# Editing a nanobody against a bacterial XRE family transcriptional regulator

Target, an XRE family transcriptional regulator: MAMTKAILEKWLVAQKRHRLSDRQVQMARELGLNPDKLGKIDNHRQEVWKTPLPQFIEDIYFKRFKREEPETVKPLKQIMAEMEVKKKQQKAKKEERRKQRALSSGSEE

Starting nanobody, numbered sequentially along the chain: QVQLQESGGGLVQAGGSLRLSCAASGSISDDSLLTWYRQAPGKQREWVATMILFDILQYASSVEGRFTLSRDNAKNTVYLQMNSLKPEDTAVYYCNLRTRSGEYWGQGTQVTVSS

In silico complex, binder last:
Amino acid sequence: MAMTKAILEKWLVAQKRHRLSDRQVQMARELGLNPDKLGKIDNHRQEVWKTPLPQFIEDIYFKRFKREEPETVKPLKQIMAEMEVKKKQQKAKKEERRKQRALSSGSEE
Amino acid sequence: QVQLQESGGGLVQAGGSLRLSCAASGSISDDSLLTWYRQAPGKQREWVATMILFDILQYASSVEGRFTLSRDNAKNTVYLQMNSLKPEDTAVYYCNLRTRSGEYWGQGTQVTVSS
């Protein structure tokens, strides 16, 4: 599933708030976790014997996928940069098609 | 400490349905991972389905569309509804609960699907 800009921004906030590494964010995304709901499990109910949230994400990732590392780790900043490049390319293509249609209509005599 | 008890297994004809239950001895917090595994004789234990944080439902490709996870918080129970059962689904089914403080296993329940 492709990430929207709105979801990306939520992950950026969650990454900072919960002190998650790029690797841990990648794991959380592959698990399907909702970045807005991480606060419920990283809250004042944390007891000293409970695994901290970043480590818990790694533990459940391993339990679910039987691997310690994602196949790729793409930092959120890199995803953001790729989205901006793609947006600029789509704008350029749309403008070029508009010009081509205008030229075709104008030369119809 | 949490104790898990599976139930609902049995013998059923191919194409039939069963509902497995995994009942916990106490309240299960939202920061849990509850997983169904199954193991046929002579085979390795196989992942079937997972409920992550009581929110995200994930299924093995071999059971997706036929098996459904659900929960009843009042009863501290997670269910696995198994429809369109096949002989290949024959196995002992285990529930596993991973919390922030520990990991717990049920005893298993036998599911046998005759052709």

All structures and binding effects described here are computed predictions, not laboratory measurements.

## Trial 1: I52Y and I56W

I52Y and I56W, both in CDR2, give a large predicted loss. In the starting design, which is the first parent sequence, Ile56 rests against target Gly32 and Leu33, while Ile52 only grazes the target. The variant cannot be placed reliably, so crowding by the two rings is only a guess.

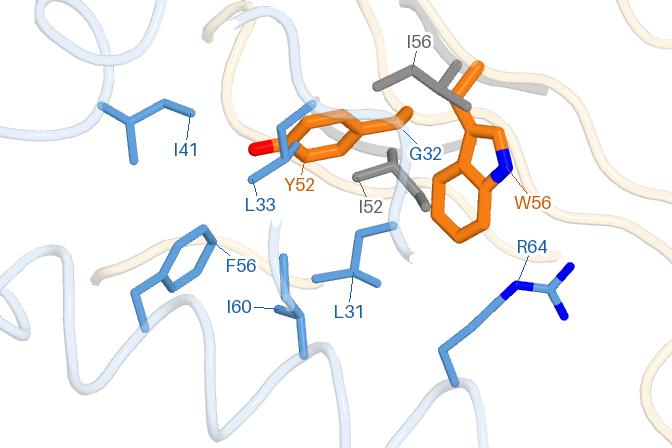
I52Y and I56W near target Leu31, Gly32 and Leu33, with old side chains gray, new ones orange and target residues blue. The close-ups each come from a single predicted structure, whose polar contacts are dashed; only those that persist from model to model count as bonds in the text.

## Trial 2: T99R and R100T

The CDR3 swap T99R with R100T is predicted to be strongly deleterious. Binder Arg100 hydrogen-bonds to target Gln46 and the backbones of Ile41 and Thr51, and lies against Lys50 and Phe56. No dependable complex emerges, suggesting that arginine cannot do the same work from position 99.

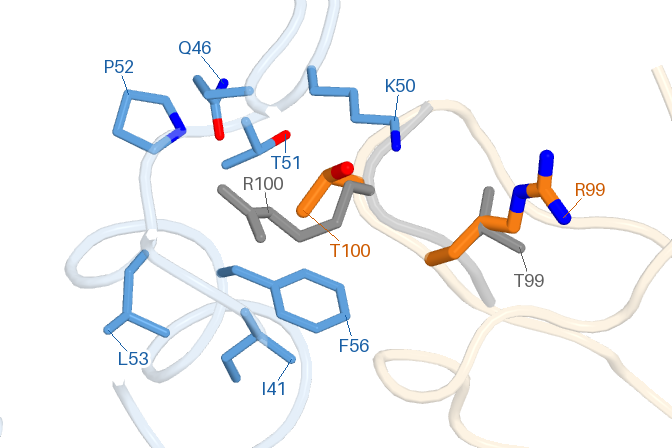
T99R and R100T overlaid on the parent pose, near target Ile41, Gln46 and Thr51.

## Trial 3: L33Q and R98P

A large predicted loss follows L33Q and R98P. In the parent sequence, CDR1 Leu33 touches target Ile60, and CDR3 Arg98 forms a salt bridge with target Asp59. The variant's placement is uncertain. Glutamine may be too polar beside Ile60, and proline both removes the charge and restricts the backbone.

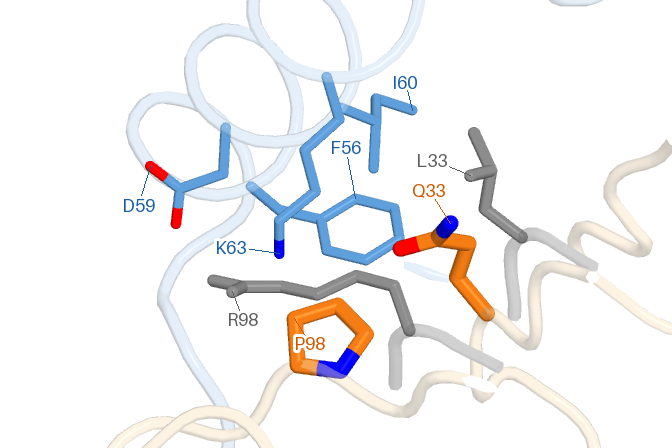
L33Q and R98P beside target Phe56, Asp59, Ile60 and Lys63.

## Trial 4: L53F and Q58M

L53F with Q58M is predicted to be highly deleterious. Binder Leu53 contacts target Ile41, while binder Gln58 hydrogen-bonds to target Arg64 and the Leu31 backbone. Methionine cannot replace the amide's hydrogen bonding, a plausible cost, though there is no trustworthy structure to confirm it.

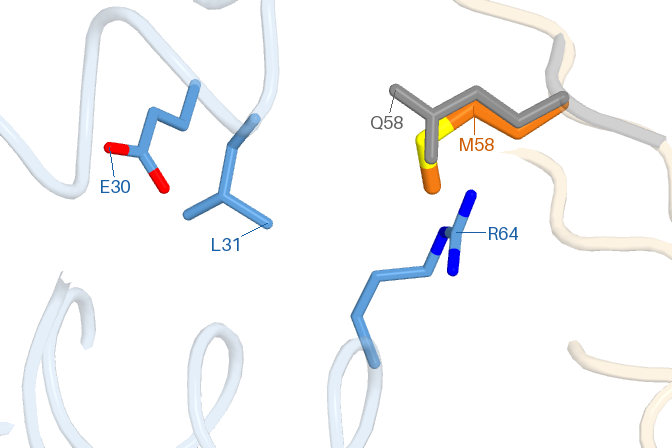
Q58M superimposed on the parent pose, with target Glu30, Leu31 and Arg64.

## Trial 5: L53F and R98Y

L53F with R98Y gives a large predicted gain, and the variant becomes the parent sequence. Binder Phe53 keeps target Ile41 and adds Leu33, Phe56 and Ile60. Binder Tyr98 gives up the salt bridge but lies along the target helix at Phe56, Asp59, Ile60 and Lys63.

Both rings probably bury more of this largely nonpolar surface. Since L53F also appears in trial 4, the partner edit evidently matters, but neither ring is tested alone.

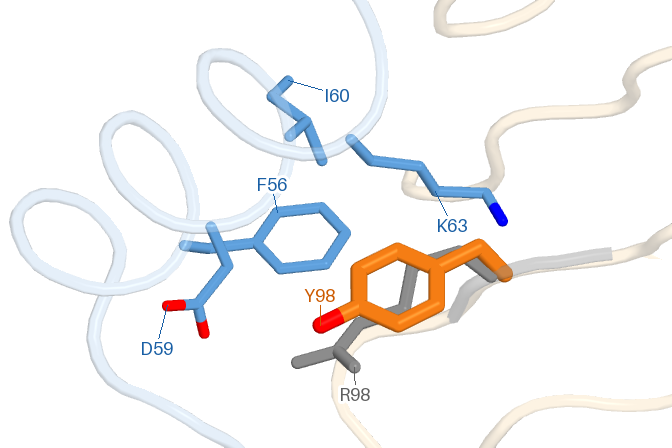
R98Y with target Phe56, Asp59, Ile60 and Lys63.

## Trial 6: T50Y and R100V

T50Y and R100V bring a large predicted loss. Binder Thr50 only brushes target Arg64, whereas binder Arg100 hydrogen-bonds to the target backbone at Ile41 and Thr51. The variant finds no convincing binding position. Valine lacks arginine's reach and polar tip, and tyrosine may not fit at position 50.

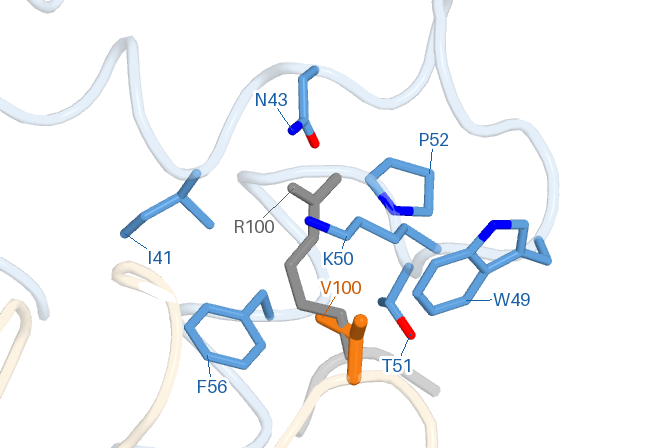
R100V near target Ile41, Lys50, Thr51 and Phe56.

## Trial 7: Y98H and R100V

Combining Y98H with R100V is predicted to be strongly deleterious. The new contacts cannot be assigned with confidence. Histidine would probably cover less of the target helix than binder Tyr98, and valine again removes the side chain that hydrogen-bonds to the target's loop backbone.

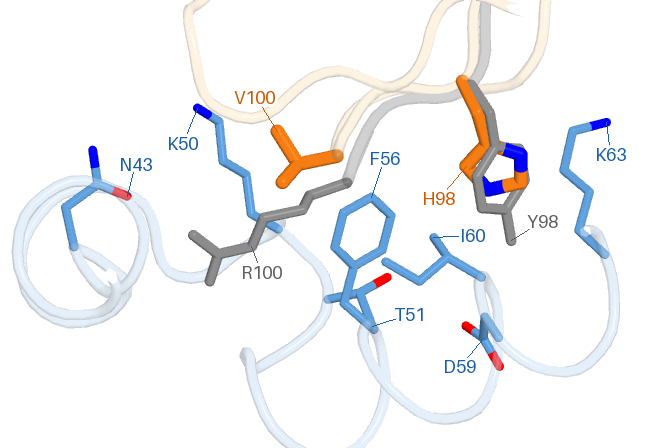
Y98H and R100V laid onto the parent pose, near target Thr51, Phe56 and Asp59.

## Trial 8: L33M and F53Y

L33M and F53Y are predicted to be beneficial, and both enter the parent sequence. Binder Met33 retains target Ile60 and Lys63 and also reaches Arg64. Binder Tyr53 keeps target Leu33 and Phe56 but trades Ile41 and Ile60 for Leu38, hydrogen-bonding to its backbone.

Elsewhere, binder Tyr98 gains a hydrogen bond to target Asp59, and binder Arg100 a salt bridge to target Asp42, while the bridge from binder Asp55 to target Lys37 is among the contacts lost. The added hydroxyl may anchor the ring, although methionine's reach could contribute as much.

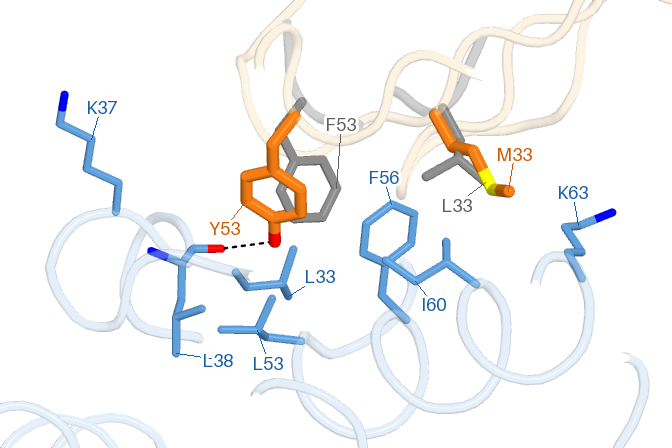
L33M and F53Y among target Leu33, Leu38, Phe56, Ile60 and Lys63.

## Trial 9: I56E and R100W

For I56E with R100W, the predicted loss is large. No reliable arrangement is found. Glutamate puts a charge where binder Ile56 meets target Gly32 and Leu33, and tryptophan cannot reproduce the salt bridge from binder Arg100 to target Asp42. Either could be responsible.

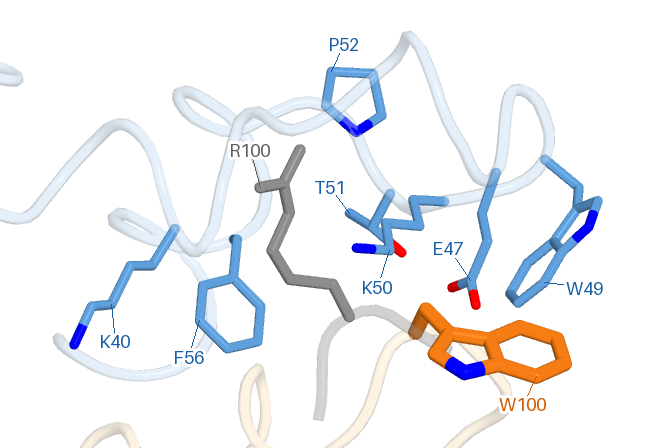
R100W near target Trp49, Lys50, Thr51 and Phe56.

## Trial 10: Y53G and Y98M

Y53G and Y98M produce a predicted loss. Lacking a side chain, binder Gly53 makes no lasting contact. Binder Met98 still touches target Asp59, Ile60 and Lys63, but loses Phe56 and the hydrogen bond to Asp59. Methionine seems a partial substitute, though neither position now covers target Phe56.

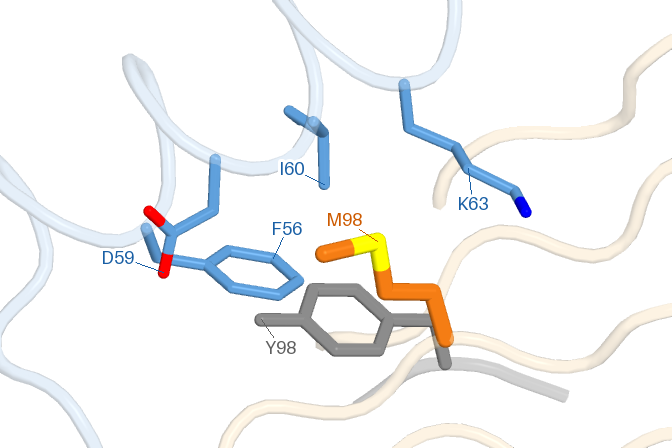
Y98M beside target Phe56, Asp59, Ile60 and Lys63.

## Trial 11: T99L and R100K

T99L with R100K is predicted to be highly deleterious. Binder Leu99 finds no stable partner. Binder Lys100 hydrogen-bonds to target Asn43 and the Thr51 backbone but lacks the Asp42 salt bridge. The nanobody shifts, and its Tyr53 loses target Leu38. Positive charge alone appears insufficient at position 100, although T99L may share the blame.

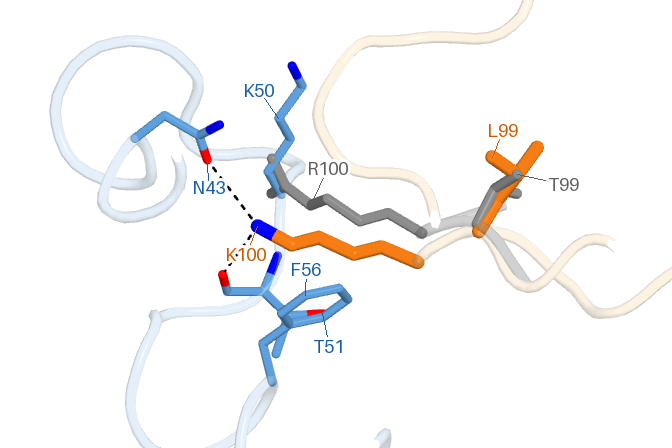
T99L and R100K near target Asn43, Lys50 and Thr51, with the old binder laid onto the new pose.

## Trial 12: S32D and Y53A

A large predicted loss accompanies S32D and Y53A. Binder Ser32 only skims target Phe56, and neither new residue holds a consistent contact. Alanine gives up the tyrosine's hold on target Leu33, Leu38 and Phe56, and the nanobody moves. Because the glycine variant in trial 10 suffers less, the new CDR1 charge may add its own cost.

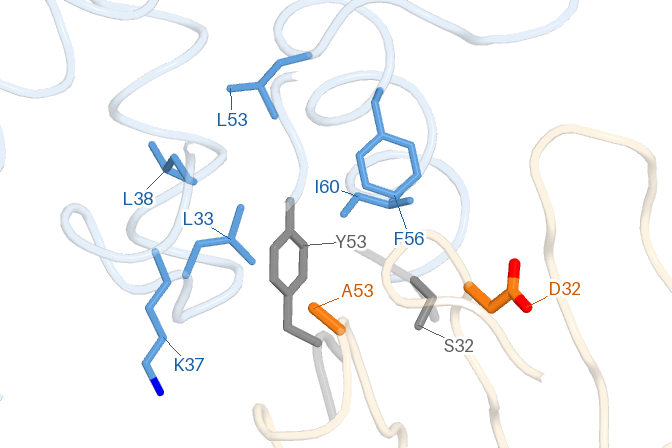
S32D and Y53A with target Leu33, Leu38 and Phe56.

## Trial 13: Y53W and Y98H

Y53W and Y98H are predicted to be deleterious. Binder Trp53 reaches target Leu33, Leu38, Ile41 and Leu53, but loses Phe56 and the backbone hydrogen bond. Binder His98 retains only target Lys63. Aromatic character alone does not seem enough across these two positions.

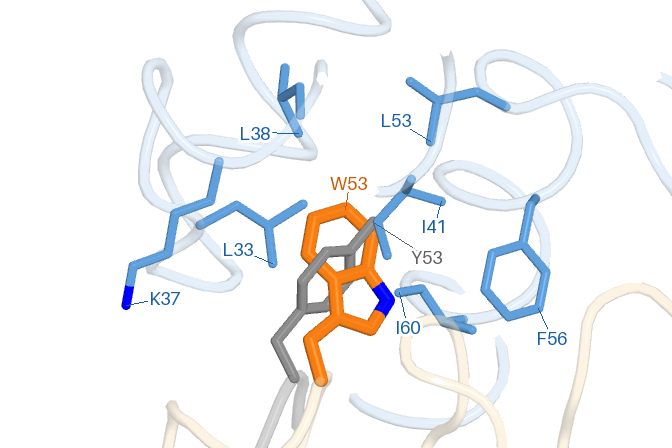
Y53W among target Leu33, Leu38, Ile41 and Leu53.

## Trial 14: D31F and Y98W

D31F with Y98W leads to a large predicted loss. Where binder Asp31 makes only glancing contact, Phe31 settles against target Leu33, Ile41, Leu53, Phe56 and Ile60. However, binder Tyr53 loses target Leu33 and Leu38, suggesting that the rings compete for one patch. Binder Trp98 also gives up target Lys63 and the Asp59 hydrogen bond.

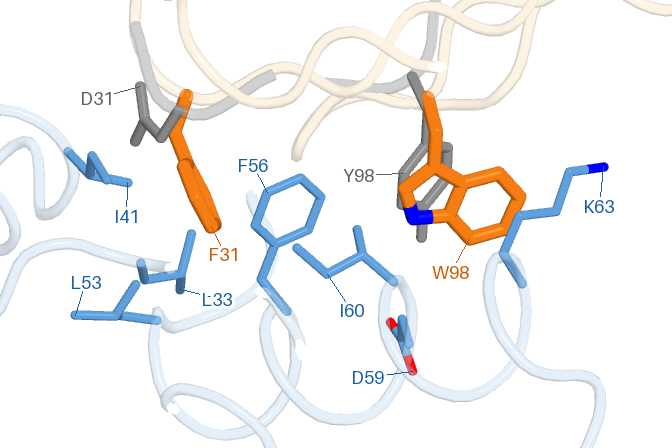
D31F and Y98W near target Leu33, Ile41, Phe56 and Asp59.

## Trial 15: R100N and S101Q

R100N and S101Q together are predicted to be strongly deleterious. Binder Asn100 preserves the main-chain pairing with target Thr51 and bonds to the Ile41 backbone, but loses Asp42 and Leu53. Binder Gln101 leans on target Lys50, while binder Tyr53 lets go of target Leu38. The backbone pairing apparently cannot offset these losses.

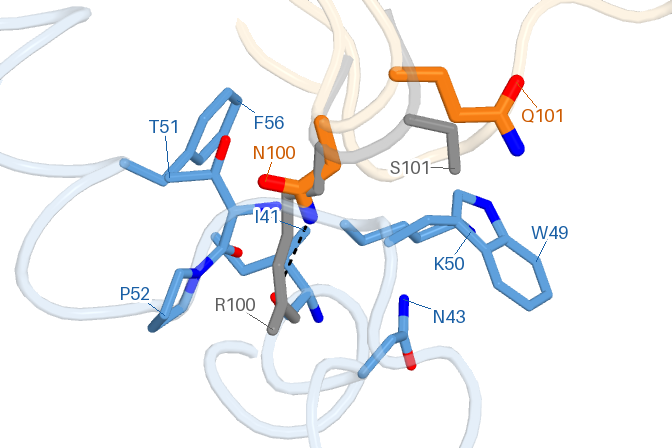
R100N and S101Q beside target Ile41, Lys50 and Thr51.

## Trial 16: Y53L and I56L

Y53L and I56L result in a predicted loss. Binder Leu53 contacts target Leu33 and Ile41 but not Leu38 or Phe56, and it has no hydroxyl for a hydrogen bond. Binder Leu56 keeps target Gly32 and loses Leu33. Both new side chains are hydrophobic, so shape probably matters too.

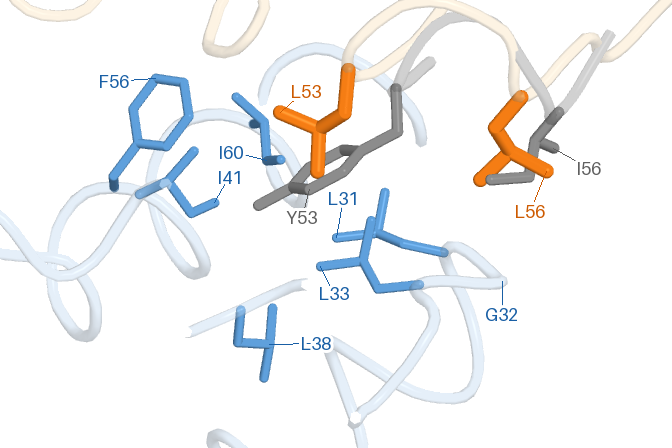
Y53L and I56L near target Gly32, Leu33, Leu38 and Ile41.

## Trial 17: Y53E and I56D

With Y53E and I56D, the predicted loss is large. Binder Glu53 retains only target Leu33, and binder Asp56 only target Gly32. The drop exceeds that for leucines at the same positions, consistent with the cost of stripping water from carboxylates beside a nonpolar surface.

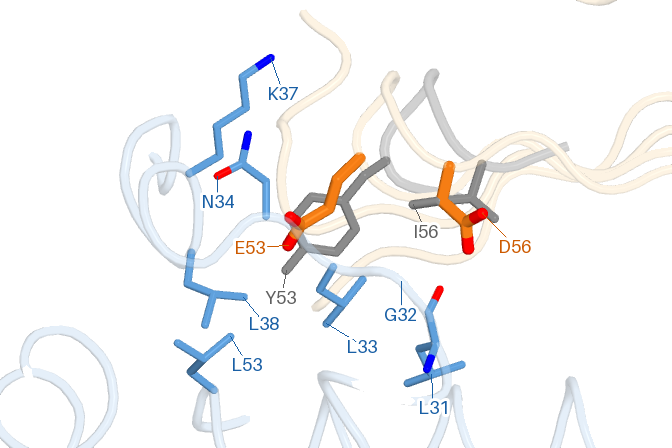
Y53E and I56D with target Gly32, Leu33, Lys37 and Leu38.

## Trial 18: Y98R and R100Q

Y98R with R100Q is predicted to be severely deleterious. The variant has no well-defined placement. Restoring binder Arg98 removes the ring that covers the target helix, and neutral Gln100 cannot form a salt bridge with target Asp42. Both CDR3 anchors are probably weakened at once.

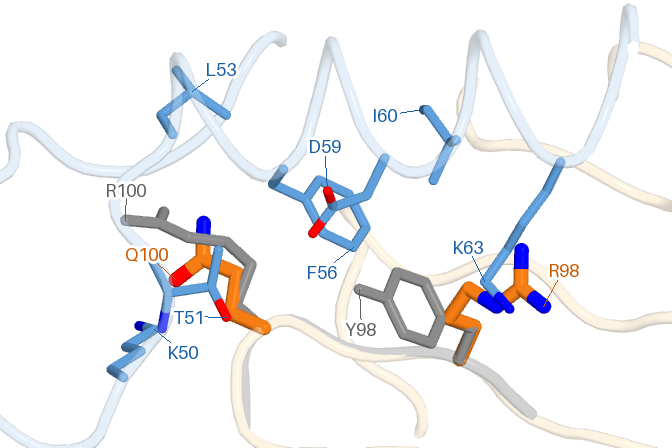
Y98R and R100Q overlaid on the parent pose, near target Thr51, Phe56 and Asp59.

## Trial 19: Y53M and S101Y

Y53M and S101Y give a predicted loss. Binder Met53 touches target Leu33, Ile41 and Phe56 but loses Leu38. Unlike the marginal serine, binder Tyr101 rests on target Trp49 and Lys50 and hydrogen-bonds to Glu47. These additions apparently fail to repay the lost polar bonds to target Leu38, Asp42 and Asp59.

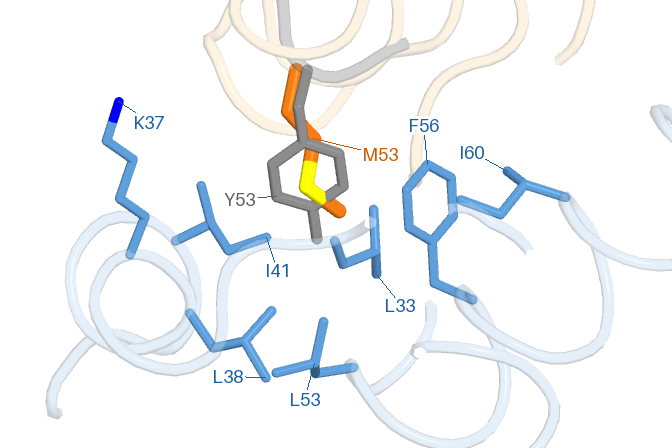
Y53M among target Leu33, Leu38, Ile41 and Phe56.

## The resulting design: L33M, L53Y and R98Y

The best design comes from trial 8. It shows a large predicted gain over the start, with moderate confidence in the modelled interface.

Final sequence: QVQLQESGGGLVQAGGSLRLSCAASGSISDDSMLTWYRQAPGKQREWVATMIYFDILQYASSVEGRFTLSRDNAKNTVYLQMNSLKPEDTAVYYCNLYTRSGEYWGQGTQVTVSS

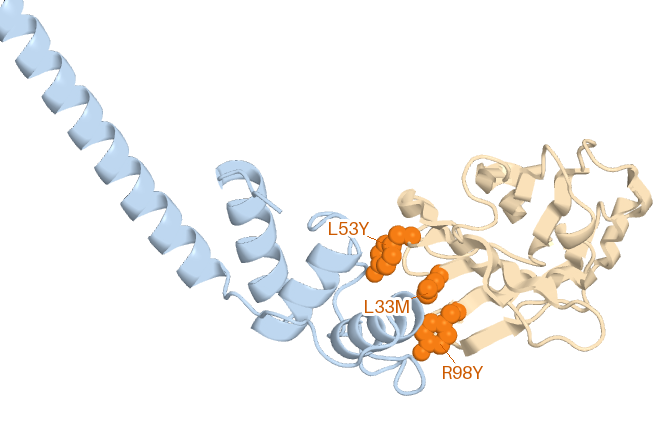
The whole final complex, with the target pale blue, the binder pale orange and the side chains changed by L33M, L53Y and R98Y as orange spheres.

## What this target wants from a binder

The predictions favor tyrosines at binder positions 53 and 98, each combining nonpolar contact with a hydrogen bond. Both touch target Phe56, with the first bonding to the Leu38 backbone and the second to Asp59. They also favor arginine at binder position 100, where it engages target Thr51 and Asp42. Every variant replacing it, even with lysine, shows a large predicted loss.

Support comes from a flexible, nonpolar binder Met33 against the target helix and a branched binder Ile56 against target Gly32 and Leu33. Binder Gln58 and Glu103 supply polar partners for target Arg64 and Lys63, respectively.

The predictions disfavor tiny side chains at binder position 53, acids at 53 and 56, and a ring at 31 that may compete with Tyr53. Because every trial pairs two edits, these preferences for individual positions remain inferences.